Fitting a nanobody to an Imm33 domain protein

The target is a bacterial immunity protein containing an Imm33 domain, and its sequence is: MGSNNYKLKSQDIKELVPSMGYCYASDTITVDGMKVGYMYREIRDDNDDSGWRFLSGTETEEYVEDDTNSMFFEVNVIANYDPAIIPYLKMRVGTELERVEGTDTFQAVEPE

The starting binder is a 112-residue nanobody: EVQLVESGGGLVQAGGSLRLSCVASGIDLENSVMAWYRQPPGNERDWVATILDDVTVYADSVKGRFTVSRDNAKNTLYLQMNSLEPEDTATYYCWDANHMIWGQGTLVTVSS

Modelled complex:
Amino acid sequence: MGSNNYKLKSQDIKELVPSMGYCYASDTITVDGMKVGYMYREIRDDNDDSGWRFLSGTETEEYVEDDTNSMFFEVNVIANYDPAIIPYLKMRVGTELERVEGTDTFQAVEPE
Amino acid sequence: EVQLVESGGGLVQAGGSLRLSCVASGIDLENSVMAWYRQPPGNERDWVATILDDVTVYADSVKGRFTVSRDNAKNTLYLQMNSLEPEDTATYYCWDANHMIWGQGTLVTVSS
């Protein structure tokens, strides 16, 4: 399904990471152009799923609960949108990271 | 057993160049995702550049001025920094994503 709303076109996507399957990403990143603010890796739905899920961190609960506000992509596509995520992509299932405000660095989400 | 050791930092005038090295022991850099981060005085650590295989990616603030490279025979990661600016003043760290380890850092001070 082609969407004219995506910020990057297929011709602009470079191979930055080897194939590691698909991920889900919020439209706030791919359509609205926001940086990844929150990323987590959950148990895969199938063998082609990397487990990675990407949010800008601006989403409301209602936004996230609506499946039409996100789409699946190859992980490499999201790496093109925000290359700052690349150092973390090999981290294990259960990883939950948030961007440190004002930087391109991520840190573990900690309970208080 | 596993270590990253940065070196090559120092005092340099604006417009100058430095080359940082990160020597690894106990690991094989060839198959690792490696990155450089920097921490300006009084600020958070921030991403600078990543190398994965032959692909390099850079933060916008350093594109065109910094080049990351790897010498697999010496198990060493390099950061060539050109056209340095006072805003580049920071402690620079290398990061190995596969083992999730940091080096000790090397201080770069850029004077105006």

The site on the target comprises a helical stretch from Pro83 to Leu89 and loops around Leu16, Lys90 and Thr105. Numbering is sequential along each chain and follows no antibody scheme. Every structure and binding change here is a computed prediction, unconfirmed by measurement. Each variant edits the best nanobody so far, called the incumbent.

What is the predicted effect of leucine in place of Thr50 with threonine in place of Val57? Decline, and a steep one. In CDR2, Thr50 grazes the target's Ile86 and Pro87, while Val57 rests on its Leu16 and Pro83. The variant has no reliable pose, and either added bulk or added polarity could be responsible.

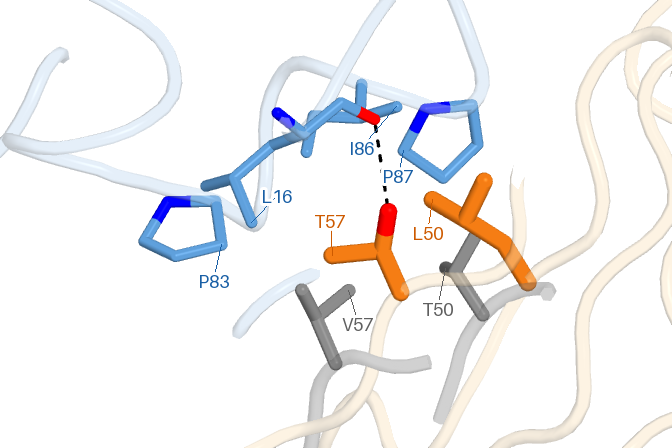
Leu50 and Thr57 near the target's Leu16, Pro83, Ile86 and Pro87, with old side chains gray, new ones orange and target residues blue. Here and below, any dashes link polar atoms that lie close in one sampled model; the text counts only contacts that most of the models share.

Do methionine in place of Leu52 and leucine in place of Val55 impair predicted binding? No, it stays about level. Position 52 keeps the target's Pro18 and trades Val17 for Lys90, while position 55 spreads from Leu16 across Glu15 to Pro18. Losses elsewhere, including the binder's Trp47 backbone hydrogen bond to the target's Thr105, may offset the gains. The starting design remains the incumbent.

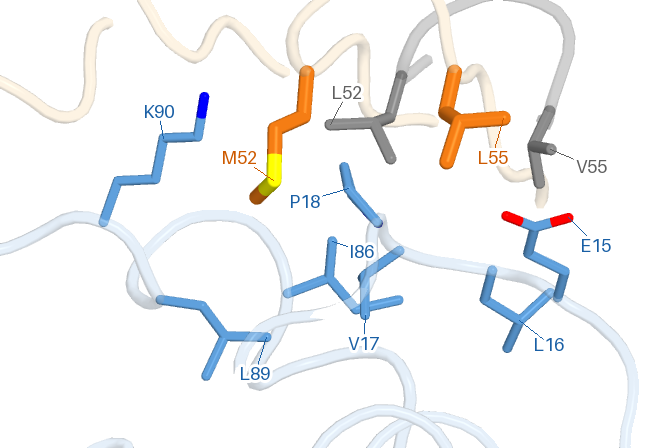
Met52 and Leu55 beside the target's Glu15 to Pro18 and Lys90.

Before ordering alanine in place of Asn31 with aspartate in place of Leu52, should we expect binding to suffer? Yes, badly, and no credible complex emerges. Asn31 in CDR1 only brushes the target's Lys90, whereas Leu52 lies against its Val17 and Pro18. A charge on that nonpolar patch is a plausible cause, though untested alone.

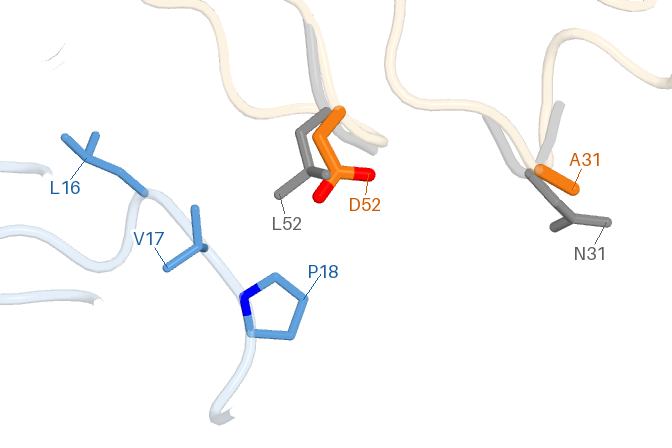
Ala31 and Asp52 overlaid on the incumbent's pose, with the target's Leu16, Val17 and Pro18.

Is isoleucine in place of Leu52 predicted to enhance affinity, reduce it or be neutral? Neutral, so the incumbent stands. The side chain keeps the target's Pro18 and lets go of Val17. Elsewhere, the binder's Glu44 gains the target's Thr103 and its Ala97 loses Pro87, apparently an even trade.

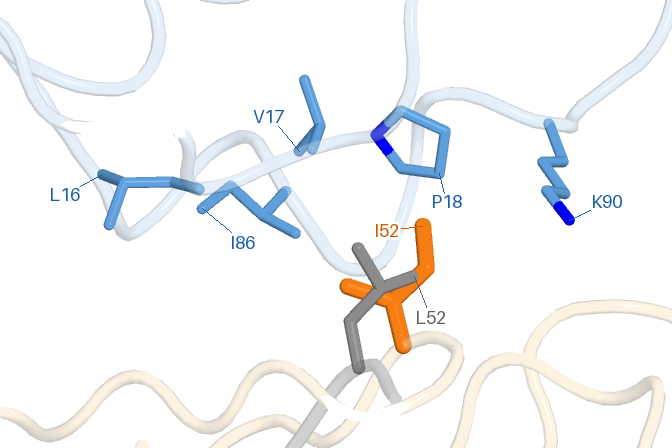
Ile52 among the target's Val17, Pro18 and Ile86.

Which way should valine in place of Leu52 shift affinity? Sharply upward, by prediction, making this the new incumbent. Where leucine presses on the target's Val17 and Pro18, valine only skims Leu16, Pro18 and Ile86. Lighter contact does not itself explain the gain, but a shorter side chain may let CDR2 settle more comfortably.

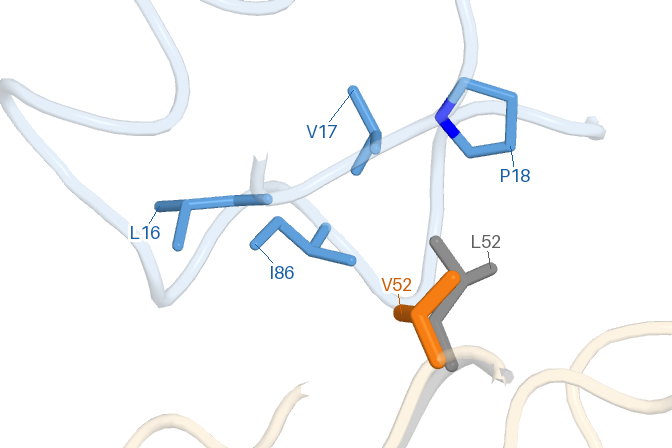
Val52 facing the target's Leu16, Val17, Pro18 and Ile86.

With arginine in place of Ala35 and serine in place of Thr50, does the modelled nanobody attach better? No, far less well, with no trustworthy pose. Ala35 sits just off the target's Pro87, and Thr50 now leans on its Ile86. Arginine may not fit, or serine may miss threonine's methyl group.

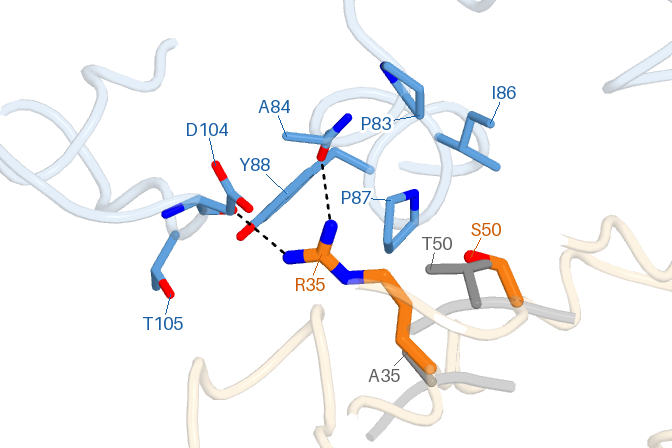
Arg35 and Ser50 near the target's Ile86, Pro87 and Tyr88.

What is the computed consequence of methionine in place of Thr50 with phenylalanine in place of Val52? A large decline. Both original residues lie near the target's Ile86, and both replacements are bigger. Crowding is a reasonable guess, though there is no dependable structure to inspect.

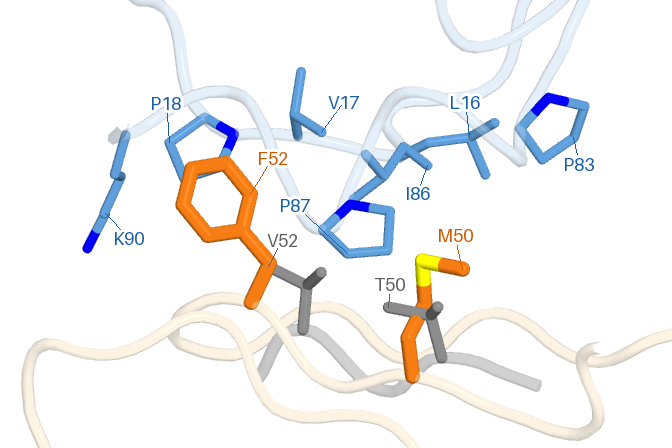
Met50 and Phe52 near the target's Val17, Pro18 and Ile86.

Does isoleucine in place of Val57 impair predicted binding? Yes, severely. Valine nestles against the target's Leu16 and Pro83, and one extra carbon leaves the nanobody without a convincing placement. The chemistry is so similar that a tight fit seems the likely explanation.

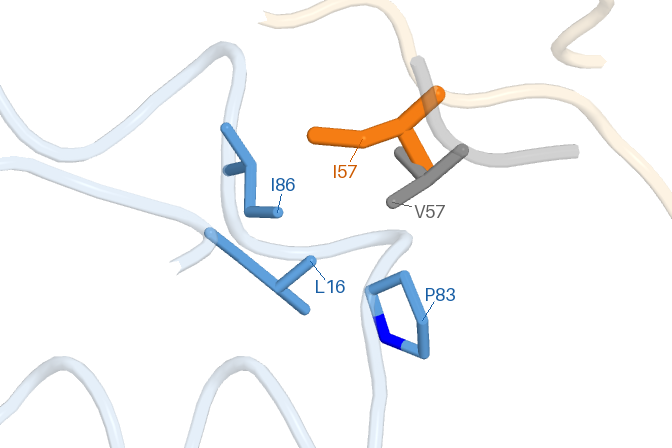
Ile57 beside the target's Leu16, Pro83 and Ile86.

Would asparagine in place of Val52 with tyrosine in place of Val57 be expected to hurt binding? Yes, greatly, and the pose becomes uncertain. Both valines face nonpolar surface around the target's Leu16. An amide may be too polar there or a ring too large, and the pair cannot tell us which.

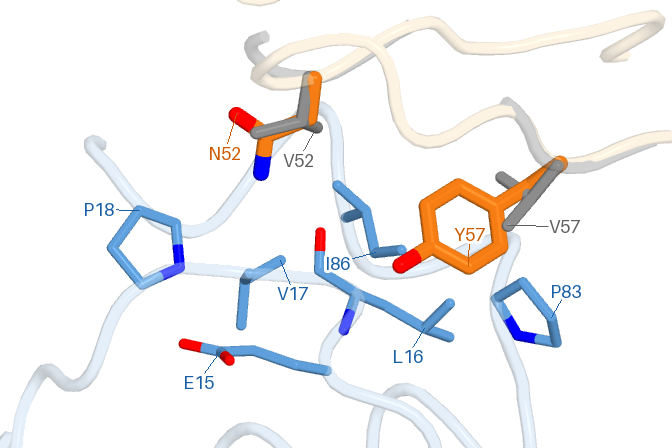
Asn52 and Tyr57 overlaid on the incumbent's pose, near the target's Leu16, Pro18 and Pro83.

How does lysine in place of Asn98 classify in the prediction? Strongly affinity-reducing. Asn98 in CDR3 lies against the target's Lys90, so the edit would bring two positive charges together. Repulsion may be why no clear binding arrangement appears.

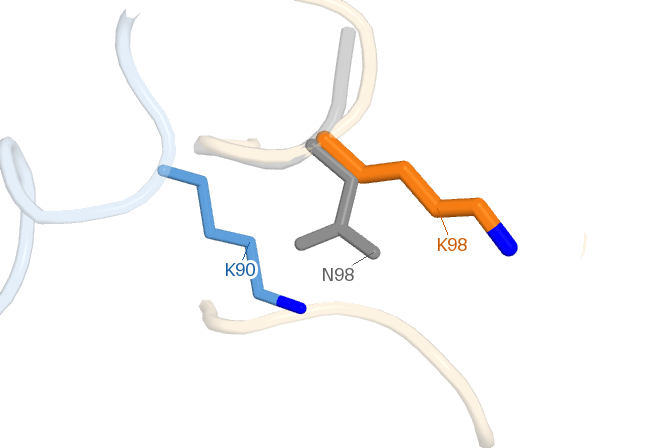
Lys98 overlaid on the incumbent's pose, with the target's Lys90.

Where does predicted affinity go with leucine in place of Ala97 and tryptophan in place of Met100? Far downward, without a settled pose. These CDR3 residues touch the target's Pro87 and Met91, respectively. Both stay hydrophobic but grow, so one or both may run out of room.

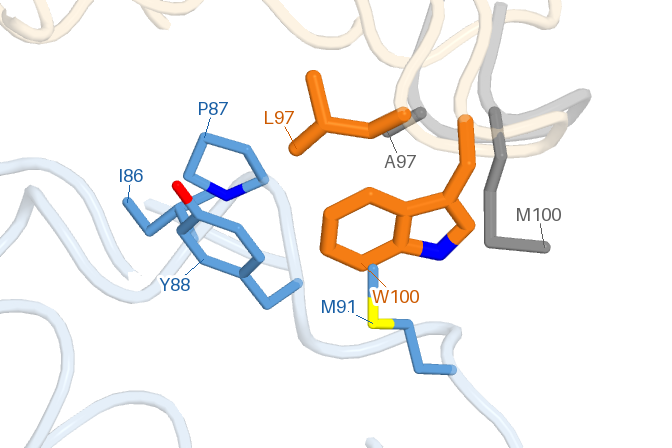
Leu97 and Trp100 overlaid on the incumbent's pose, near the target's Pro87 and Met91.

Is the nanobody expected to attach better with serine in place of Ala59 and phenylalanine in place of Trp95? No, much worse, and its position is unresolved. Ala59 has only glancing contact with the target's Asp104, as does Trp95 with its Pro87. Such faint contacts do not explain the loss.

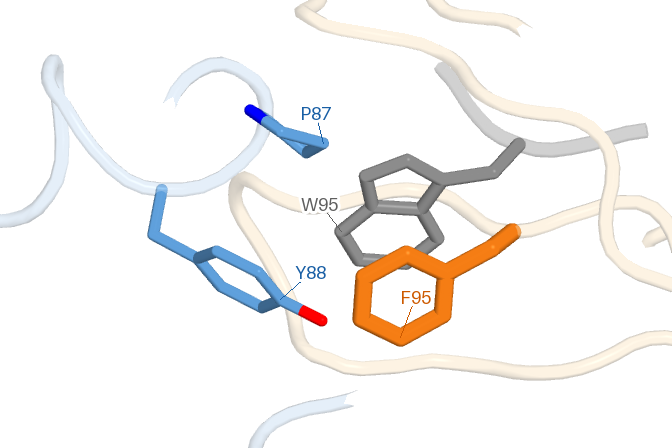
Phe95 near the target's Pro87 and Tyr88.

What do the predictions make of valine in place of Thr50 with isoleucine in place of Val55? A heavy decline, with no reliable complex. The original residues rest on the target's Ile86 and Leu16, respectively. Valine closely matches threonine's shape, so the missing hydroxyl may matter, but the second edit could also be responsible.

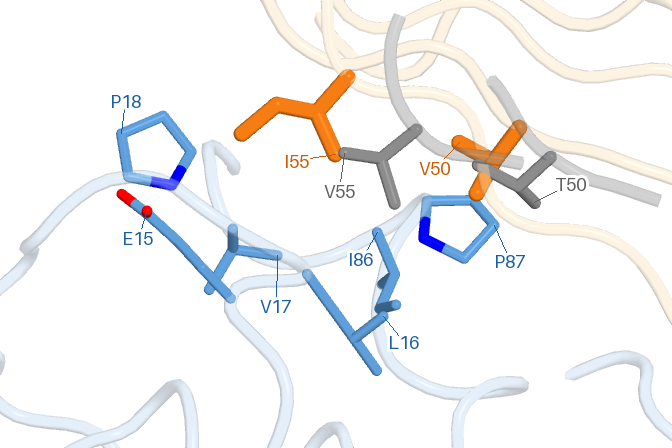
Val50 and Ile55 near the target's Leu16 and Ile86.

Do glutamate in place of Asp53 and arginine in place of Val55 impair modelled binding? No, they improve it, and both join the incumbent. Position 53 grazes the target's Pro18 before and after. Position 55 moves from the target's Leu16 to Glu15, lying along it and hydrogen bonding to its backbone. Arginine suits an acidic neighbor, though the credit here belongs to the pair.

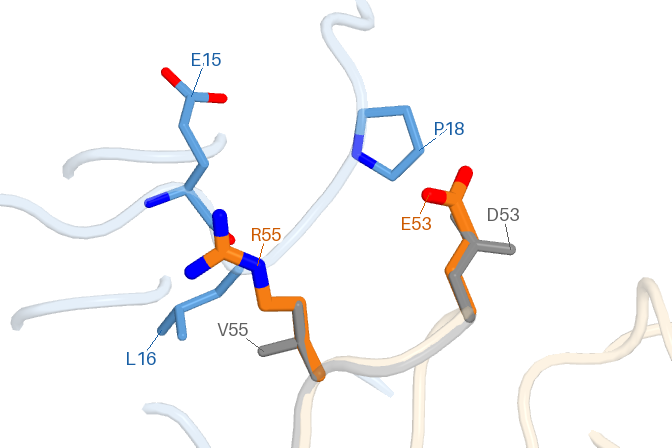
Glu53 and Arg55 beside the target's Glu15, Leu16 and Pro18.

Should we expect tryptophan in place of Glu53 to hurt binding? Yes, a great deal, and no firm pose remains. Glutamate scarcely reaches the target's Pro18, so lost contact explains little. This part of CDR2 may simply tolerate a bulky ring poorly.

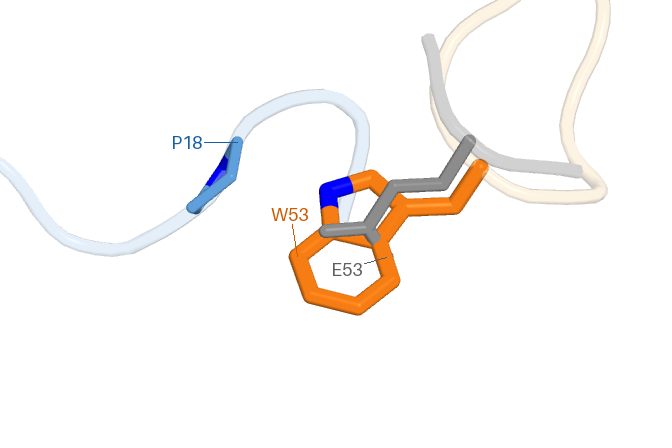
Trp53 near the target's Pro18.

Into which predicted category does valine in place of both Ala35 and Thr50 fall? Affinity-reducing, by a wide margin and without a credible pose. Ala35 now sits against the target's Pro87, and Thr50 against its Ile86. Extra bulk at 35 or the lost hydroxyl at 50 could be the cause.

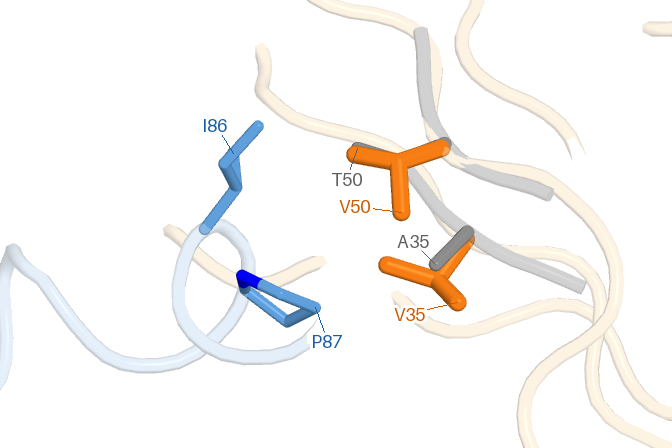
Val35 and Val50 beside the target's Ile86 and Pro87.

Which way does serine in place of Arg55 move predicted affinity? Steeply downward. Serine still hydrogen bonds to the backbone of the target's Glu15, but lies against Leu16 instead of along Glu15. That bond alone seems insufficient, suggesting that arginine's length or charge is what counts.

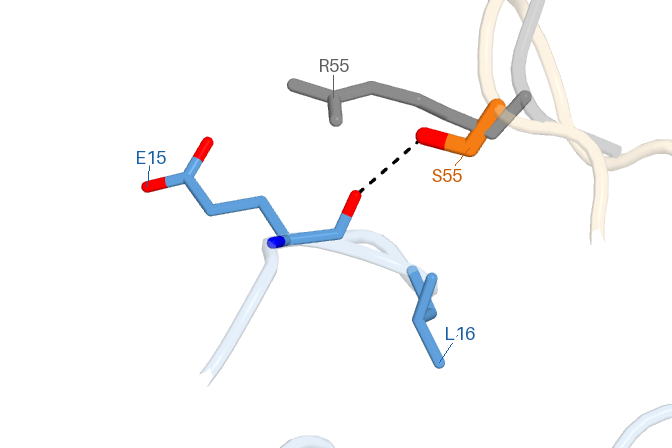
Ser55 beside the target's Glu15 and Leu16.

With serine in place of Glu30 and tryptophan in place of Val33, is the nanobody predicted to attach better? Yes, and both CDR1 edits are kept. Position 30 has no lasting target contact either way. Val33 only brushes the target's Ile86, Pro87 and Lys90, whereas tryptophan spreads over Val17, Pro18, Ile86, Leu89 and Lys90. Covering that largely nonpolar surface probably helps, though the edits are never separated. The binder's Arg55 loses its backbone hydrogen bond but has a salt bridge to the target's Glu15 in this model.

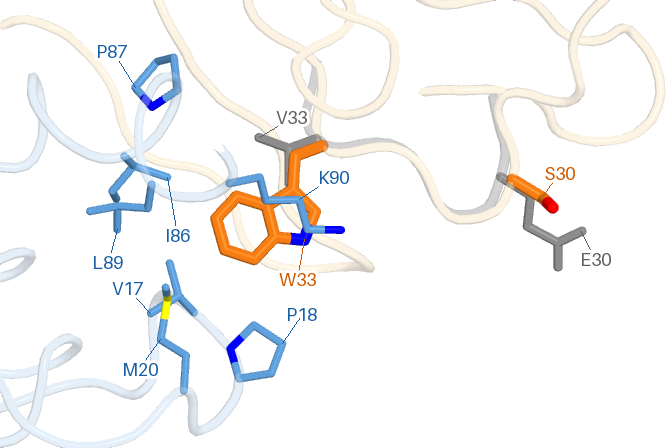
The Ser30 and Trp33 variant, with the target's Val17, Pro18, Ile86, Leu89 and Lys90.

The best design overall carries Ser30, Trp33, Val52, Glu53 and Arg55. It has a confidently modelled interface and is predicted to bind far better than the start: EVQLVESGGGLVQAGGSLRLSCVASGIDLSNSWMAWYRQPPGNERDWVATIVEDRTVYADSVKGRFTVSRDNAKNTLYLQMNSLEPEDTATYYCWDANHMIWGQGTLVTVSS

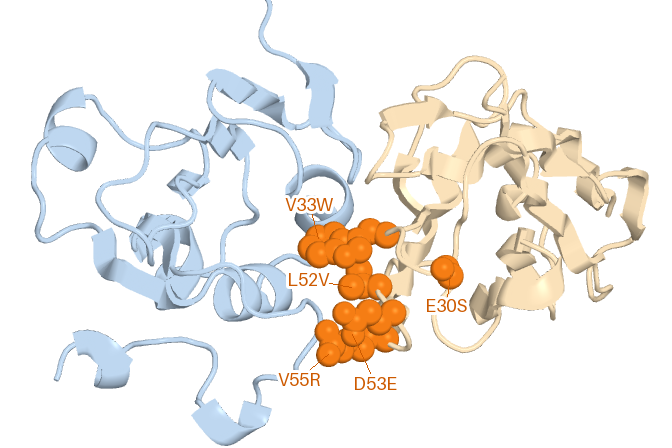
The final complex, with the target pale blue, the binder pale orange and side chains that differ from the start as orange spheres.

For this target, the predictions favor closely fitted nonpolar contact bordered by polar partners. On the binder, that means a broad aromatic at 33, valine at 52 against the target's Val17, and valine at 57 against its Leu16 and Pro83. Arginine at 55 complements the target's Glu15, while neutral Asn98 hydrogen bonds to its Lys90.

They also favor keeping the binder's Ala35, Thr50, Ala97 and Met100, although these are only ever edited in pairs. The unedited framework supplies the rest: Tyr37 hydrogen bonds to the target's Tyr88, and Glu44 through Trp47 meet its loop from Val100 to Thr105, with Trp47 also covering Pro83 and Ala84.

The predictions argue against extra bulk at binder position 57, tryptophan at 53, serine at 55 and a positive charge facing the target's Lys90. Polar or aromatic residues at 52 also look risky, on evidence from paired edits. Even among similar hydrophobic side chains, a single carbon can change the modelled outcome greatly.